# Designing a minibinder for Hymenobacter 2'-5' RNA ligase

Target: MNLYLVALLPPEPIRSEVWALKQEVHQRTGSRNAISLPAHITLVPPLRQPPAFDAAAAAALRAFAATQSACAIGLENFAWFQRRTLYVHVSRPAAVQELHNALYQWCATRLPVVPAPTRPFVPHVTLATRDLPPDMTAALHAEFQRRTYIASAIWHELVLFRHDGRNWQPRETLHLPFGIPTPE

Starting binder: SAYEEFREAVLWYRDKWKLEDGAGLTEEQDRAEMERDKAAVEALLAQLEGSGEDEAEAQRLYDEVMAEVR

All structures and binding outcomes here come from computed models, not measurements.

## Design 1: p.Leu25Ile

Q: Is this variant predicted to bind better or worse than the starting binder?

A: Better, and it becomes the best design so far. Like leucine, the binder's loop residue Ile25 rests against target Arg119 and makes a backbone hydrogen bond to target Gln82. Its branching near the backbone may adjust the loop: binder Asp21 gains contacts with target Thr126 and Thr129, though binder Ala23 loses its bond to Arg119.

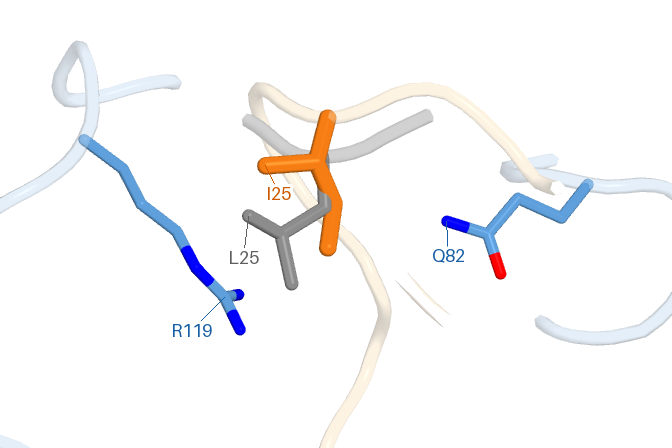
p.Leu25Ile beside target Gln82 and Arg119, with the old side chain gray, the new one orange and target residues blue. Dashes in these pictures mark polar contacts in a single prediction; only those that persist from model to model count as bonds in the text.

## Design 2: p.Glu20Tyr/p.Gly24Arg/p.Arg70Ser

Q: Is this a stronger or weaker predicted binder than the best design so far?

A: Much weaker, with no reliable placement on the target. Binder Gly24 and Arg70 only graze the target, whereas binder Glu20 forms a salt bridge with target Arg119. Losing that charge pair is a plausible cause, but the substitutions are not separated.

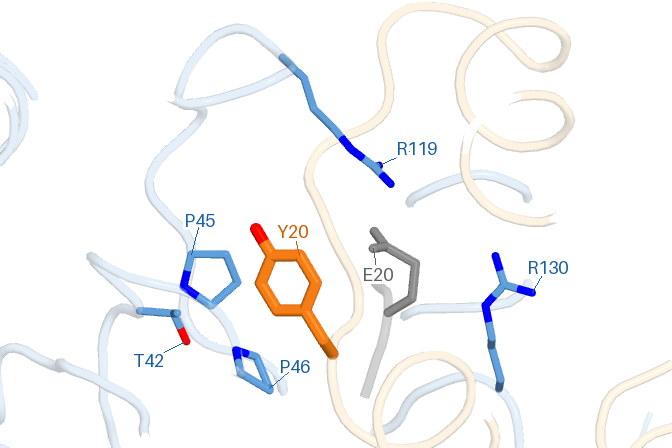
p.Glu20Tyr near target Pro46, Arg119 and Arg130.

## Design 3: p.Lys18Trp

Q: How does predicted binding change?

A: Decline. In the binder's first helix, Trp18 keeps the backbone bond to target Asn33 but leans on target Asp131 instead. Despite some new contacts, binder Asp15, Leu19 and Asp21 lose packing against target Leu3, Trp168 and His124, respectively. The bulky ring may unsettle its neighbors.

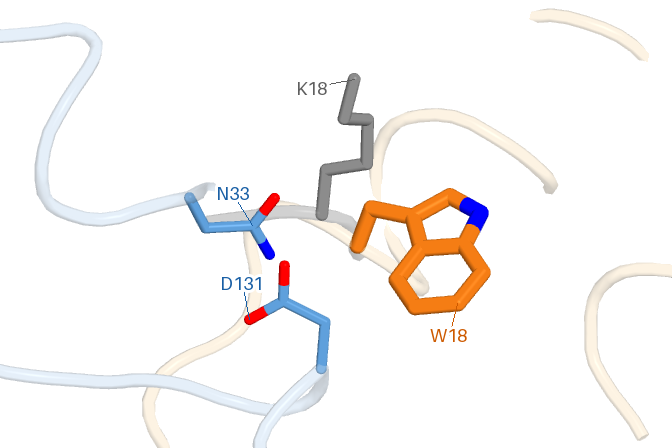
p.Lys18Trp beside target Asn33 and Asp131.

## Design 4: p.Asp15Thr/p.Leu19Thr/p.Glu33Arg

Q: Should this variant bind better or worse than the best design so far?

A: Better, by prediction, and all three substitutions carry forward. In the first helix, binder Thr15 gives up a salt bridge to target Arg48 but nestles against target Leu3, His163 and Trp168. Binder Thr19 meets target Pro46 and hydrogen-bonds to Trp168. Threonine's methyl and hydroxyl plausibly suit this partly polar patch.

In the second helix, binder Arg33 trades a salt bridge with target Arg119 for hydrogen bonds to target Thr118, leaving two positive charges close together. No substitution can be credited alone.

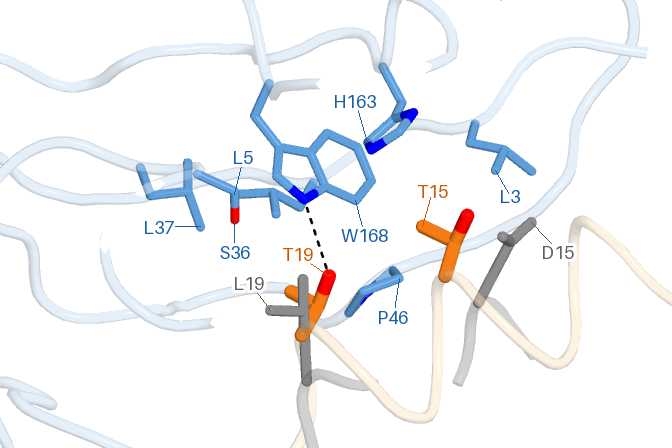
p.Asp15Thr/p.Leu19Thr near target Leu3, Pro46, His163 and Trp168.

## Design 5: p.Lys18Ala/p.Asp21Thr/p.Asp30Ile

Q: Do the models make this a stronger or a weaker binder?

A: Far weaker, and its position is uncertain. In the best design so far, binder Lys18 lies against target Asn33, Asp21 hydrogen-bonds to target His124 and Thr126, and Asp30 pairs with target Arg130. Any of these losses could matter.

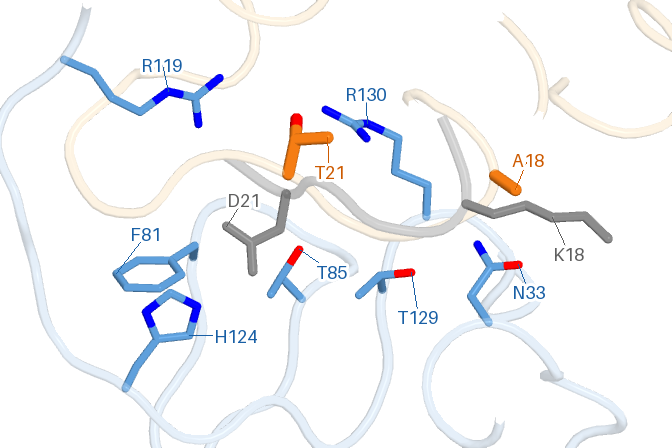
p.Lys18Ala/p.Asp21Thr laid onto the earlier pose, near target Asn33, Thr85 and His124.

## Design 6: p.Asp21Glu/p.Gly22Ala

Q: What word sums up the expected effect on binding?

A: Decline, a steep one, with no dependable complex. Glutamate keeps binder Asp21's charge but may overreach its hydrogen-bond partners. Alanine could also restrict the loop at binder Gly22, whose backbone bonds to target Gln82.

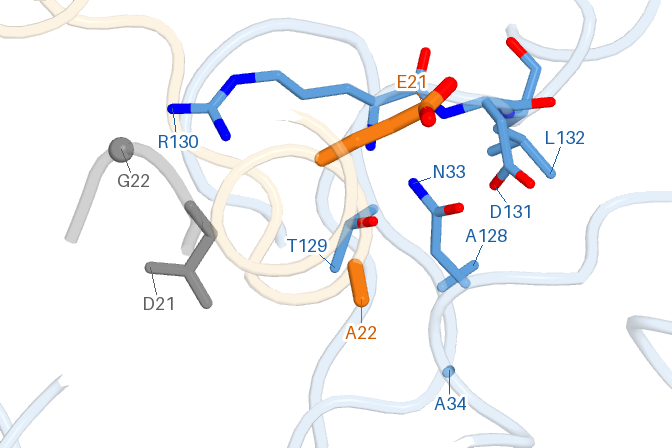
p.Asp21Glu/p.Gly22Ala laid onto the earlier pose, near target Asn33, Thr129 and Arg130.

## Design 7: p.Glu8Ala/p.Glu20Arg/p.Asp21Gly

Q: Is binding predicted to be better or worse than for the best design so far?

A: Much worse; the model cannot settle on a placement. The binder loses the acids that pair with target Arg48 (Glu8) and Arg119 (Glu20), along with the hydrogen-bonding side chain of Asp21. Their individual costs are unresolved.

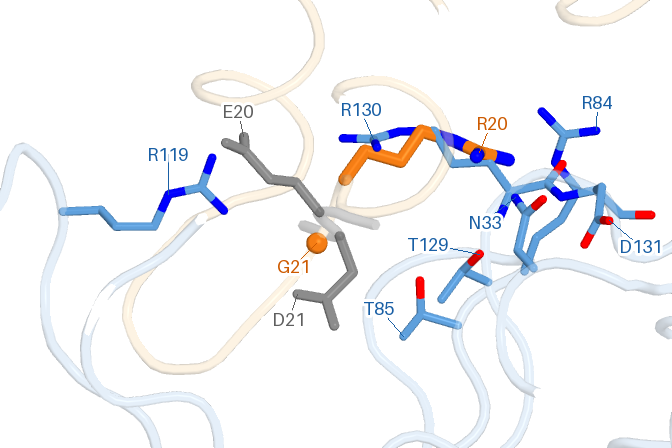
p.Glu20Arg/p.Asp21Gly laid onto the earlier pose, near target Thr85, Arg119 and Arg130.

## Design 8: p.Lys18Ile/p.Asp21Tyr

Q: Which fits the prediction, a stronger binder or a weaker one?

A: A far weaker one, without a trustworthy pose. Tyrosine may be too large for binder Asp21's place beside target Thr85 and His124, and isoleucine may fit target Asn33 less well than binder Lys18 does.

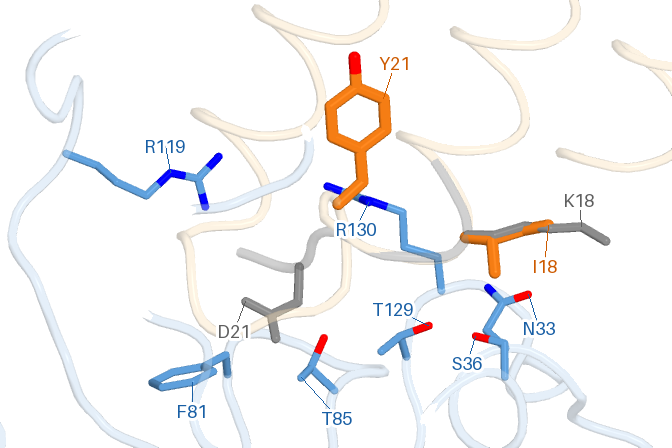
p.Lys18Ile/p.Asp21Tyr laid onto the earlier pose, near target Asn33, Phe81 and Thr85.

## Design 9: p.Glu20Lys

Q: What is the modelled consequence for binding?

A: Decline, and a large one: this substitution alone leaves the placement unreliable. Binder Glu20 sits against target Pro46, pairs with target Arg119 and bonds through its backbone to target Arg130. Lysine probably turns attraction into repulsion. A need for negative charge would also fit the tyrosine and arginine variants.

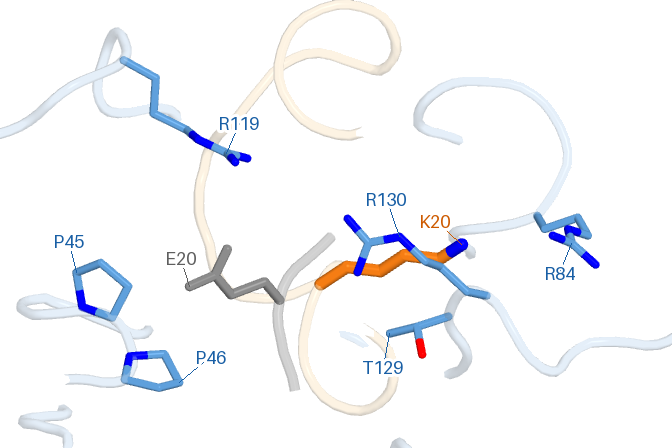
p.Glu20Lys laid onto the earlier pose, near target Pro46, Arg119 and Arg130.

## Design 10: p.Asp21Asn

Q: Would this variant be expected to bind better or worse?

A: Far worse, with no convincing complex. Asparagine nearly matches binder Asp21 in size, but is neutral and replaces an accepting oxygen with a hydrogen-bond donor. Taken with the other variants here, this suggests that the site at target His124 and Thr126 needs both aspartate's charge and its short reach.

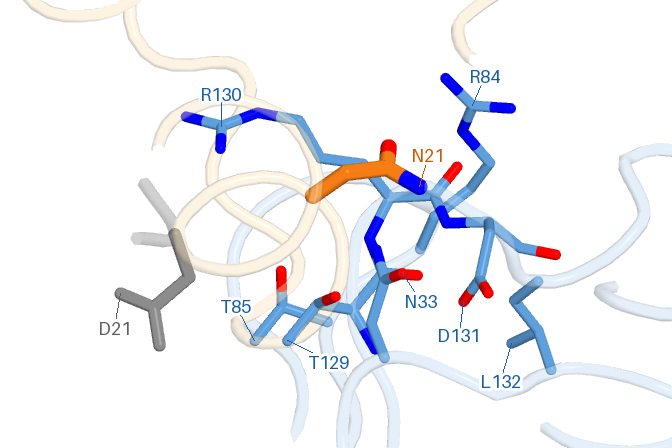
p.Asp21Asn laid onto the earlier pose, near target Arg84, Thr85 and Arg130.

## Design 11: p.Trp17Gly/p.Asp21Tyr

Q: Is this modelled as stronger or weaker than the best design so far?

A: Much weaker, and its pose is unresolved. Glycine removes the ring that binder Trp17 lays against target Arg130 and Asp131, and may loosen the helix. Replacing binder Asp21 could explain the outcome by itself, however.

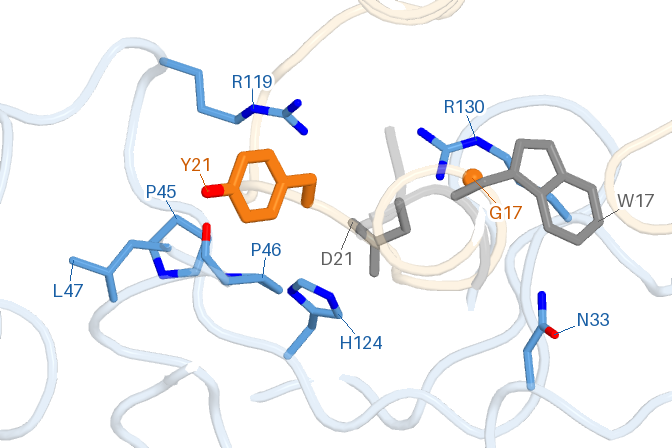
p.Trp17Gly/p.Asp21Tyr laid onto the earlier pose, near target Arg119, His124 and Arg130.

## Design 12: p.Trp12Lys/p.Trp17Tyr/p.Ala23Pro

Q: Which verdict describes the predicted change in binding?

A: Decline, by a wide margin. The binder shifts. Its Lys12 only brushes target Arg48, where tryptophan also covers Leu3, Pro46 and Leu47, and its Tyr17 scarcely reaches target Arg130. Binder Pro23 contacts target Phe81 and Val122 but loses alanine's backbone bond to Arg119. Each change could contribute.

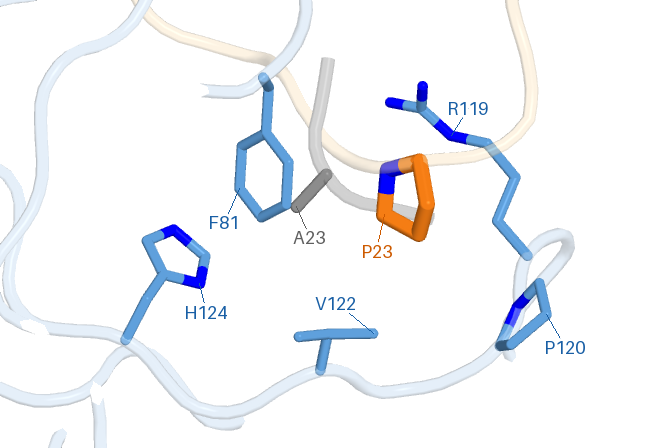
p.Ala23Pro near target Phe81, Arg119 and Val122.

## Design 13: p.Ala23Pro

Q: Is predicted binding better or worse than for the best design so far?

A: Far worse. Binder Pro23 again touches target Phe81 and Val122 without bonding to Arg119. New backbone bonds form to target Arg130, but binder Thr15 leaves target His163 and Trp168, and binder Lys18 loses its bond to target Asn33. Proline's rigid ring probably reshapes the loop and displaces the adjoining helix.

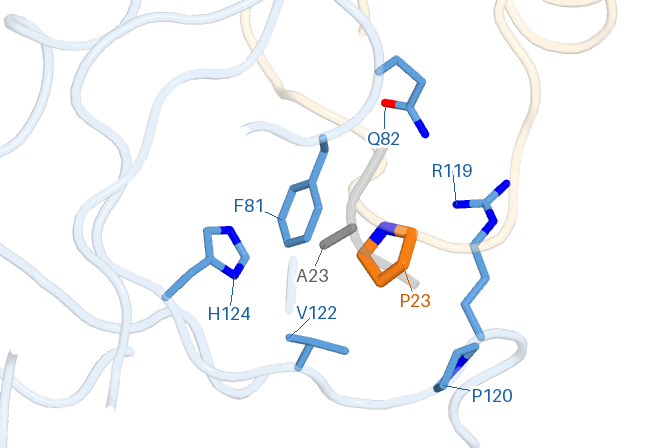
p.Ala23Pro near target Phe81, Gln82, Arg119 and Val122.

## Design 14: p.Ala9Glu/p.Trp12Gln

Q: Does this pair give a stronger or weaker predicted binder?

A: A stronger one, and both substitutions are kept. In the first helix, binder Glu9 lies against target Arg48, which alanine hardly reaches. Binder Gln12 gives up tryptophan's contacts with target Pro46 and Leu47, retains Leu3 and Arg48, and hydrogen-bonds to Arg48 and the backbone of target Met1. Polar partners may suit this arginine better than bulk, though neither substitution is tested alone.

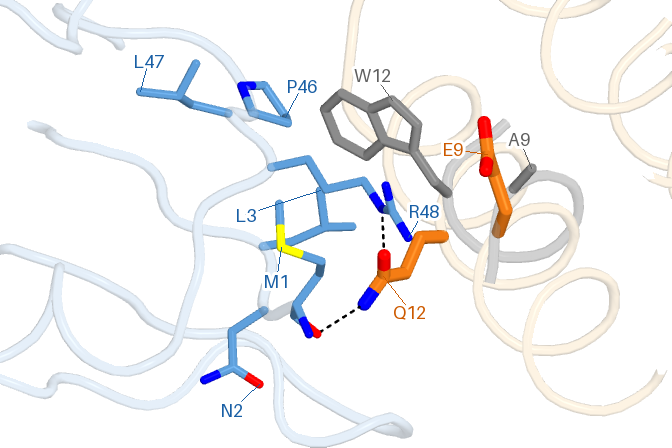
p.Ala9Glu/p.Trp12Gln near target Met1, Leu3 and Arg48.

## Design 15: p.Gln12Lys/p.Ala23Ser/p.Asp30Met

Q: What happens to computed binding?

A: Decline, a severe one. The binder adopts another pose, in which none of the new residues touches the target consistently. Binder Gln12's hydrogen bonds, Ala23's contact with target Phe81 and Asp30's salt bridge to target Arg130 all disappear. Repulsion between Lys12 and target Arg48 is one possible cause.

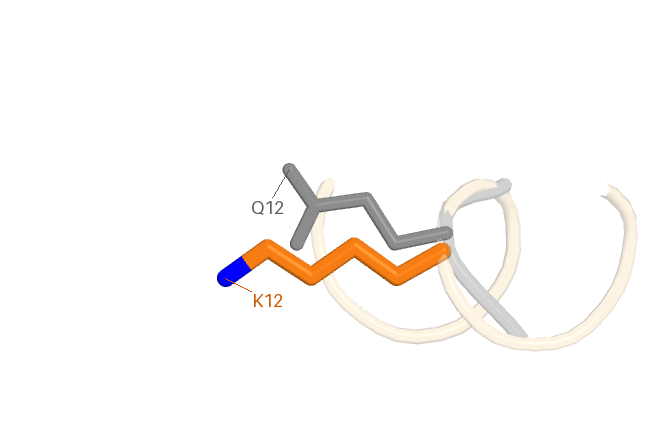
p.Gln12Lys, with the old binder laid onto the new pose and no target residue near enough to draw.

## Design 16: p.Thr15Asp/p.Ile25Met

Q: Should this variant bind better or worse than the best design so far?

A: Neither; predicted binding is about the same, and the substitutions are not kept. Binder Asp15 loses packing on target Leu3 and Trp168 but hydrogen-bonds to His163, which may compensate. Binder Met25 rests against target Arg119 much as isoleucine does.

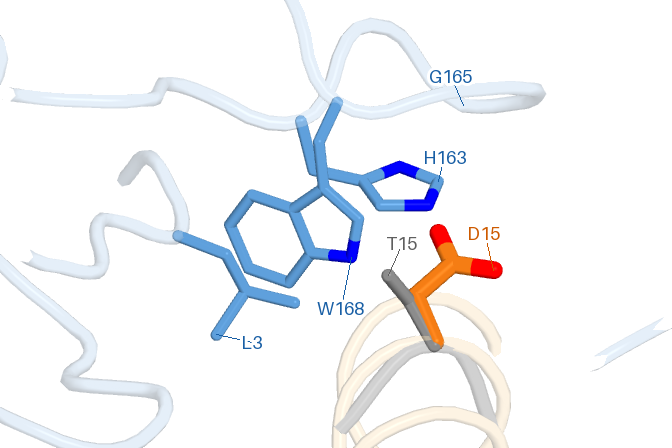
p.Thr15Asp near target Leu3, His163 and Trp168.

## What the predictions favor

Design 14 is best overall, with a confidently modelled interface and far better predicted binding than the start. It carries p.Ala9Glu/p.Trp12Gln/p.Asp15Thr/p.Leu19Thr/p.Leu25Ile/p.Glu33Arg.

Final binder: SAYEEFREEVLQYRTKWKTEDGAGITEEQDRARMERDKAAVEALLAQLEGSGEDEAEAQRLYDEVMAEVR

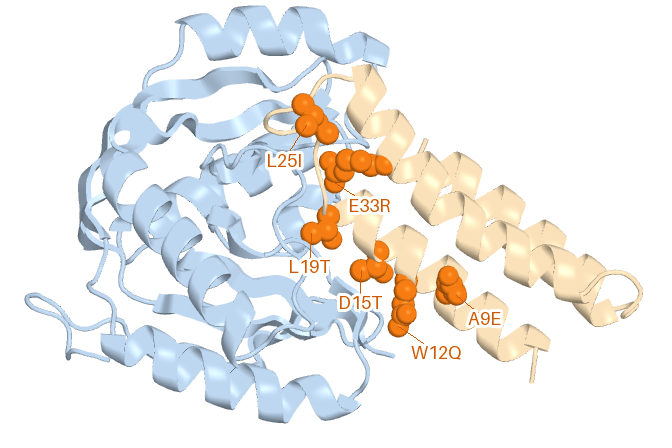
The final complex, with the target pale blue, the binder pale orange and side chains that differ from the start as orange spheres.

The predictions most clearly favor an acidic binder loop: Glu20 paired with target Arg119, Asp21 bonded to target His124 and Thr126, and a small Ala23 against target Phe81. Binder position 25 suits a nonpolar side chain such as isoleucine.

On the binder's first helix, they favor acidic or neutral polar residues at 8, 9 and 12, facing target Arg48, and small polar ones at 15 and 19, near target His163 and Trp168. Binder Trp17 and Asp30 both engage target Arg130. Support for these choices comes only from combined substitutions.

In the binder, the models argue against removing the charge at 20, replacing Asp21 even conservatively, and placing proline at 23 or tryptophan at 18. Lysine at 12 is also suspect, though never tested alone.